The target is a DUF2493 domain-containing protein from Hyphomicrobiales.

Target sequence: MDIGHGNGVERVAVVGSRERLDRHAVEAAIAALPAGTIVVSGGCRGVDSWAADAARARGLPVTELLPDLGGVRSRGEASRRYHERNQQVVDAADRVIAFVAPSRKGGTEDTIRRAQRAGKPVQIA

Starting minibinder: MPSDDKIKEALEIIFDTAEANGMEIENVEPKLMTPNPFLRARAYRLVGGKRIPYIIEVKFSKEDQ

Folding the sequences together gives this model.
Amino acid sequence: MDIGHGNGVERVAVVGSRERLDRHAVEAAIAALPAGTIVVSGGCRGVDSWAADAARARGLPVTELLPDLGGVRSRGEASRRYHERNQQVVDAADRVIAFVAPSRKGGTEDTIRRAQRAGKPVQIA
Amino acid sequence: MPSDDKIKEALEIIFDTAEANGMEIENVEPKLMTPNPFLRARAYRLVGGKRIPYIIEVKFSKEDQ
């Protein structure tokens, strides 16, 4: 149901720290998106999943990008696969909404840095 | 599907186990979208030039699903 996908269709990545427990904040962010917005998710539990669920409940299309962990042989390879997924999320999005934790560490921060390098807007929530 | 935190923990268990036992990991095969999810690693030890194969498998409990 991608009605209204003409000019102005936006792809919005919603990512966040596992430390965030405020599901309603994520749901509110999804509710505020324009009709027809494509939600991009990394597939993690927490923020990513809450965003995907809320988007689906609104009838918004969801693109879910999971890391490919098949064939990894080392911690370094596993880490690279998670970072590759973060880049894929940024590549698939026009802008990012990031639910950060006070620590400002982890995969969410990596995604923020990648979006900033790509010149894509980041809304810190 | 198991949480991302549990998947990362399982990967560390696999790599820690291999290190502790002198094993080389050949690959890790995740099976996460099943009723009984697990990570399976194929590994080996070199003993006198021979590859001795091992499987390291971390299964996730029902409460992680």

All structures and outcomes here are computed predictions, with nothing measured in a lab.

The first step is E19K/E26Q, and predicted binding is reduced. The substitutions reverse a charge in the binder's first helix and remove one from its first strand. Neither the start nor the variant can be placed reliably on the target, so no contacts explain the loss. The starting design remains the reference, the best design so far and the one each step builds on.

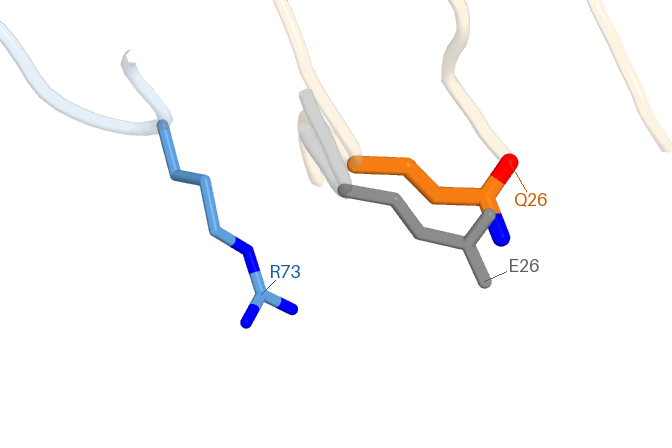
E26Q near target Arg73, with the old side chain in gray, the new one in orange and the target in blue. The close-ups each come from a single predicted structure, whose polar contacts are dashed; the discussion ignores those that don't recur across predictions.

Next, N27G in the first strand brings a large predicted gain and becomes the reference. The binder now has a well-defined binding mode, with its Gly27 lightly touching the target loop at Gly71, Val72 and Arg73. Since these contacts are so faint, the benefit probably comes from room or backbone freedom that lets the strand settle against the loop.

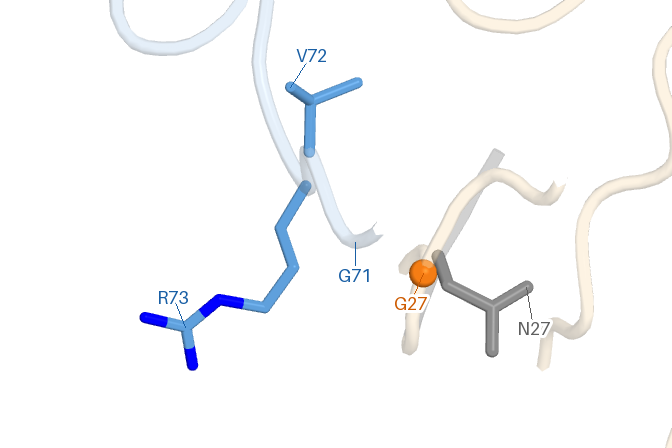
N27G beside target Gly71, Val72 and Arg73.

With G27L/P30W, predicted binding is sharply reduced. In the reference, binder Gly27 skims the target loop while Pro30, further along the strand, rests on target Leu69 and Gly70. The variant has no dependable placement. Added bulk may crowd the loop, but the effects of the two substitutions cannot be separated.

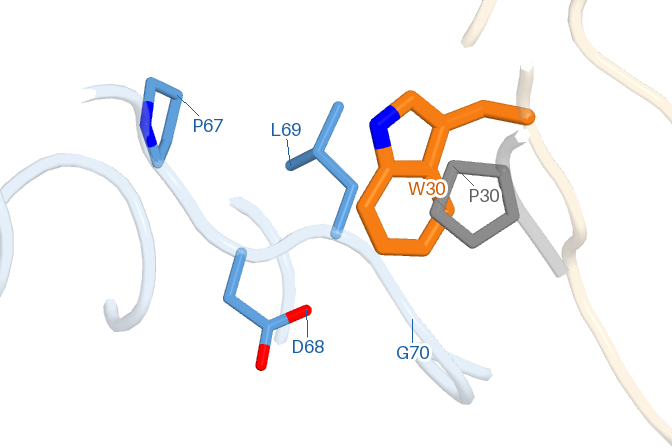
P30W with target Pro67, Asp68, Leu69 and Gly70.

F15D, in the first helix, gives a large predicted loss. The binder's Phe15 lies against target Arg73, Ser74 and Arg75, and with aspartate the docking becomes uncertain. An acid might look attractive near two arginines, but their long side chains also offer a surface for packing, which a broad ring probably uses better than a short carboxylate.

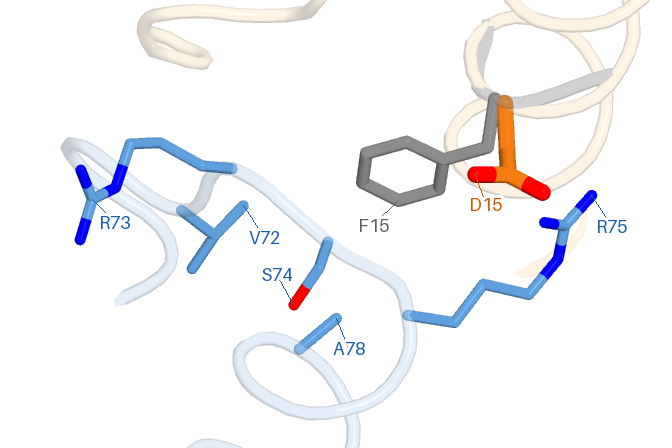
F15D overlaid on the reference pose, with target Val72, Arg73, Ser74, Arg75 and Ala78.

M33K leaves predicted binding essentially unchanged. Met33 sits in a binder loop without a consistent target contact, and lysine only grazes target Leu66. The position appears peripheral, and the reference keeps methionine.

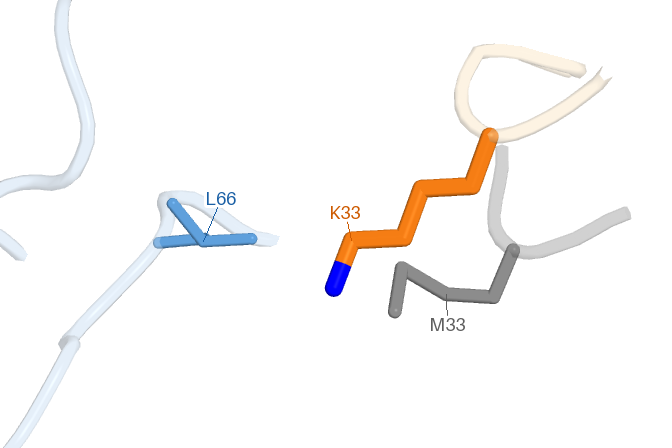
M33K near target Leu66.

For L11Y, the result is a large predicted loss. Leu11, on the binder's first helix, lightly touches a hydrophobic patch formed by target Leu69, Val72, Ala78 and Tyr82. With tyrosine there is no clear binding mode, perhaps because its rigid ring and polar hydroxyl fit poorly in that space.

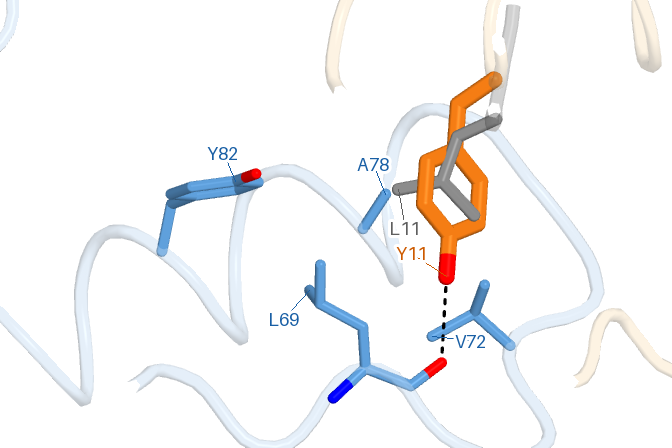
L11Y among target Leu69, Val72, Ala78 and Tyr82.

P30A reduces predicted binding. Where the binder's proline sits against target Leu69 and Gly70, alanine only just reaches Leu69. The ring likely supplies useful nonpolar surface, and it may also hold the strand in a suitable shape.

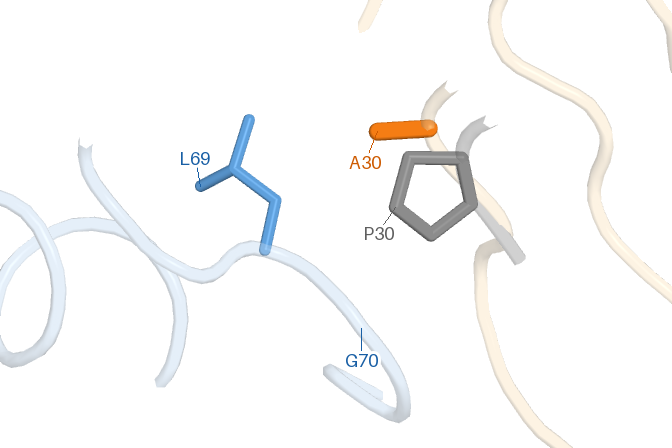
P30A next to target Leu69 and Gly70.

K8L, in the first helix, produces a predicted loss. Both lysine and leucine lie against target Tyr82, so the contacts do not account for the difference. Lysine's long, flexible chain and positive tip may simply suit the aromatic ring better.

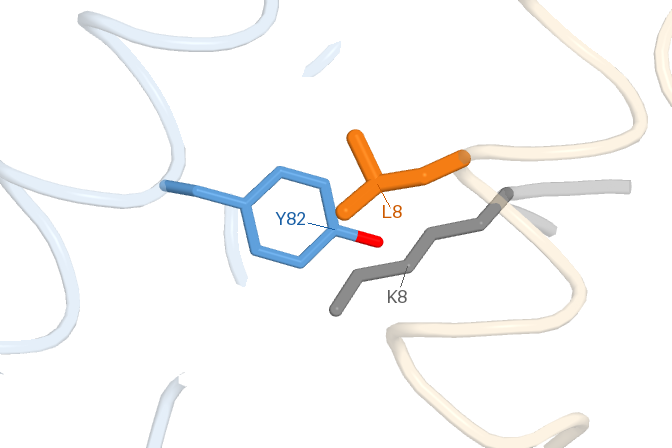
K8L beside target Tyr82.

After G27Q, predicted binding is greatly reduced. Binder Gly27's close approach to target Gly71, Val72 and Arg73 gives way to an uncertain placement, as with the original asparagine. This single substitution supports the idea that a sizeable side chain here hinders the fit of strand to loop.

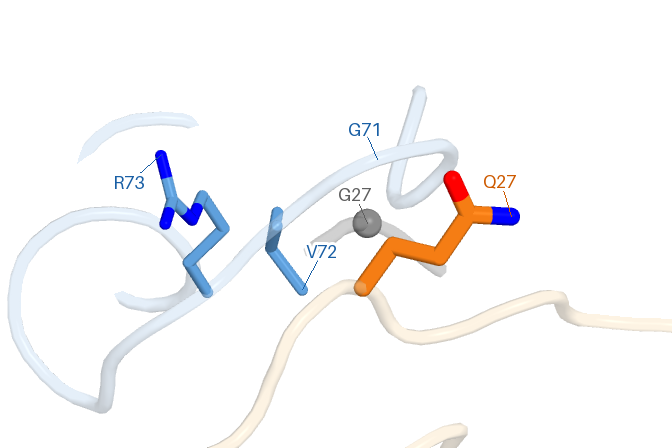
G27Q with target Gly71, Val72 and Arg73.

V28Y, at the neighboring strand position, causes a large predicted loss. Binder Val28 forms backbone-to-backbone hydrogen bonds with target Gly71 and Val72 and nestles against Val72, whereas the variant cannot be docked with confidence. Tyrosine has the same backbone groups, so the likely problem is that its bulk disturbs their alignment.

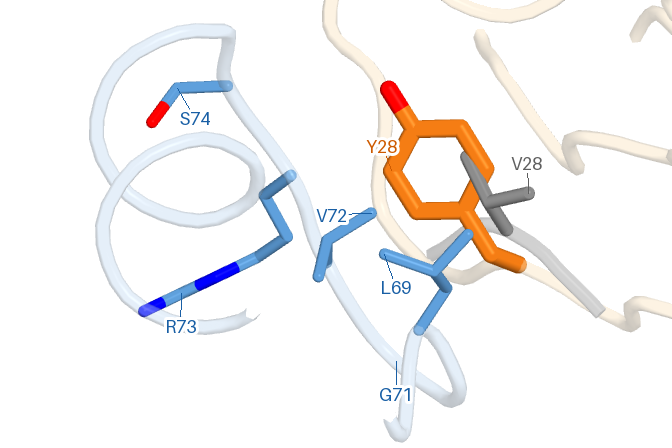
V28Y overlaid on the reference pose, with target Leu69, Gly71, Val72, Arg73 and Ser74.

L11V strongly reduces predicted binding. The binder's leucine makes light contact with target Leu69, Val72, Ala78 and Tyr82, and valine leaves the complex poorly defined. Together with the tyrosine result, this suggests a narrow size preference, with valine too short and tyrosine too large. Even a faint contact can mark a sensitive position.

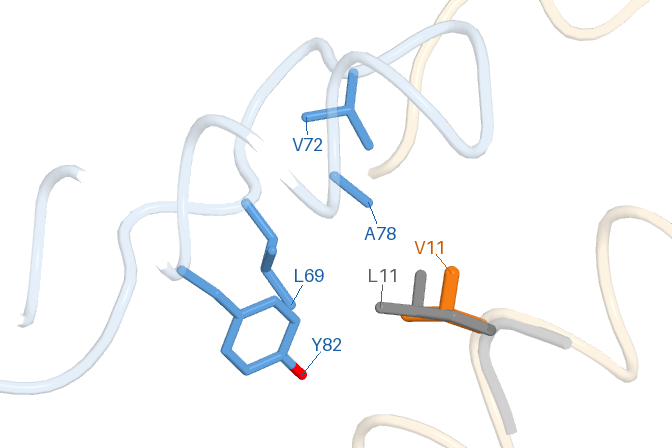
L11V among target Leu69, Val72, Ala78 and Tyr82.

With D4L/K31N, predicted binding is improved, and both substitutions enter the reference. In the first helix, binder Asp4 contacts target Cys44 and Tyr82 and forms a salt bridge with Arg85. Leu4 instead lies against target Cys44 and Pro67, and its backbone hydrogen-bonds to that of Gly43. Strand position 31 makes no lasting target contact as either residue. The new packing and hydrogen bond plausibly outweigh the lost salt bridge, though neither substitution is tested alone.

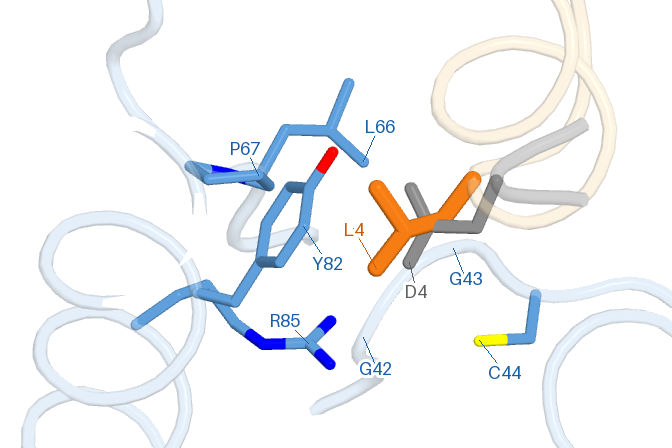
D4L with target Gly42, Gly43, Cys44, Leu66, Pro67, Tyr82 and Arg85.

M1K, at the binder's N-terminus, yields a predicted gain and is carried forward. Lysine keeps methionine's contact with target Leu66 and adds a salt bridge to Glu64, apparently making use of both its hydrocarbon stem and its charge. Other shifts may contribute: binder Asp5 now rests on target Arg45 and hydrogen-bonds to its backbone, while binder Phe15 loses its packing against target Arg73.

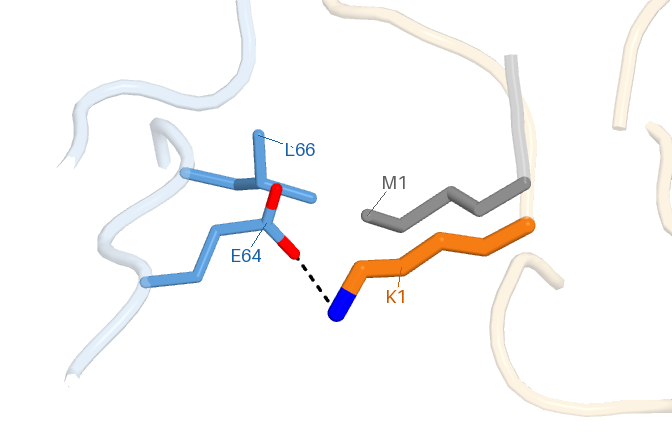
M1K near target Glu64 and Leu66.

F15E leads to a large predicted loss. Binder Phe15 covers target Ser74 and Arg75 in this reference, and glutamate leaves no reliable binding mode. The longer acid fares much as aspartate does, which suggests that opposite charge cannot replace the ring's packing.

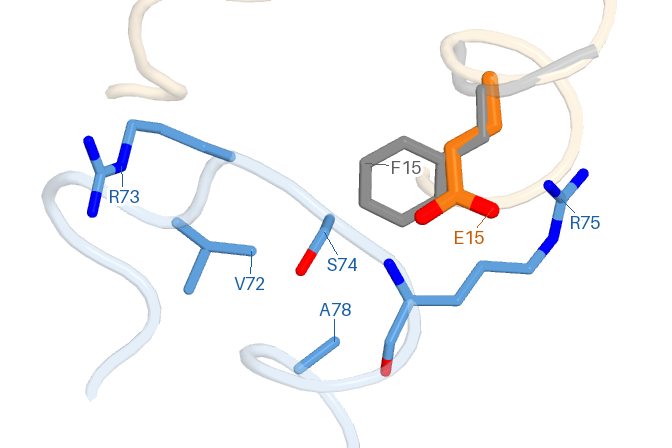
F15E overlaid on the reference pose, with target Val72, Arg73, Ser74, Arg75 and Ala78.

Under F15L/G27L, predicted binding is much reduced. The binder still docks, with its Leu15 against target Ser74 and Arg75, and its Leu27 pressing on target Gly71, which glycine only brushes. However, packing is lost between binder Leu11 and target Leu69, and between binder Glu12 and target Arg75. Either substitution could be shifting the helix, so a closer contact at one spot need not mean a better interface.

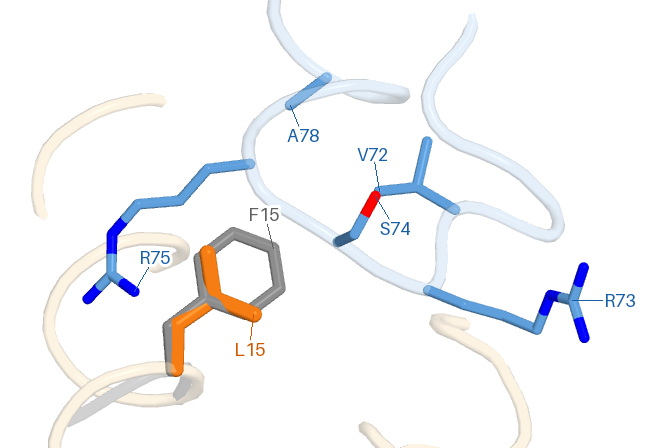
F15L with target Val72, Arg73, Ser74, Arg75 and Ala78.

K8E results in a predicted loss, and the reference keeps lysine. Glutamate retains the contact with target Tyr82 and adds a salt bridge to Arg18, while binder Asp5 and Phe15 gain packing against target Arg18 and Arg73, respectively. These extra contacts do not explain the outcome. Since leucine also does worse, lysine's positive charge or reach may be what matters.

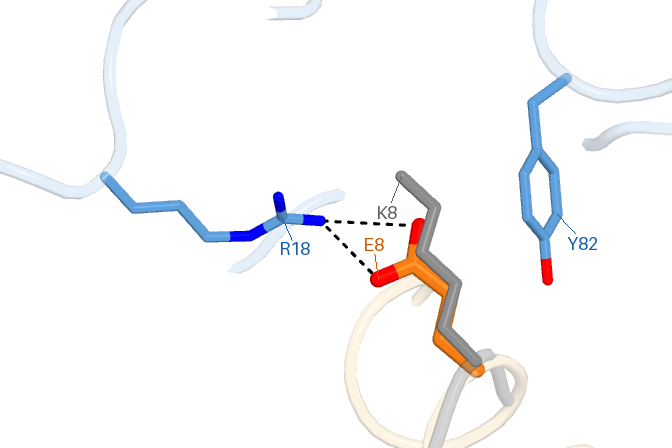
K8E beside target Arg18 and Tyr82.

The best design overall is M1K/D4L/N27G/K31N, with a confidently modelled interface and a large predicted gain over the start.

Final sequence: KPSLDKIKEALEIIFDTAEANGMEIEGVEPNLMTPNPFLRARAYRLVGGKRIPYIIEVKFSKEDQ

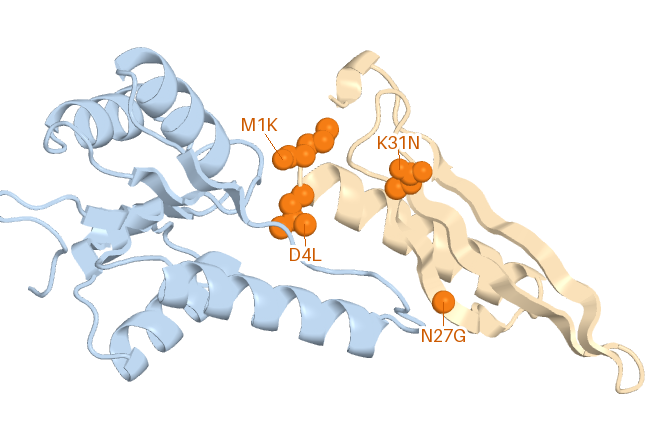
The whole final complex, with the target in pale blue, the binder in pale orange and side chains that differ from the start as orange spheres.

Against this target, the predictions favor a binder strand that lies close along the target loop from Leu69 to Arg73. That means glycine at binder position 27, a compact valine at 28 making backbone hydrogen bonds, and proline at 30. On the first helix they favor a medium-sized leucine at 11 against target Leu69, phenylalanine at 15 over target Ser74 and Arg75, and lysine at 8 on target Tyr82. At the N-terminal end they favor lysine at 1, reaching target Glu64, and leucine at 4 against target Cys44 and Pro67, although that leucine is only tried together with binder Asn31.

Modelled salt bridges complete the interface, linking binder Asp5 to target Arg18 and binder Glu12, Asp16 and Glu19 to target Arg75, though no step isolates their value. The predictions argue against adding bulk to the strand at 27 or 28, trimming Pro30, resizing Leu11, exchanging Lys8 for leucine or glutamate, and replacing Phe15 with an acid just because arginines are nearby.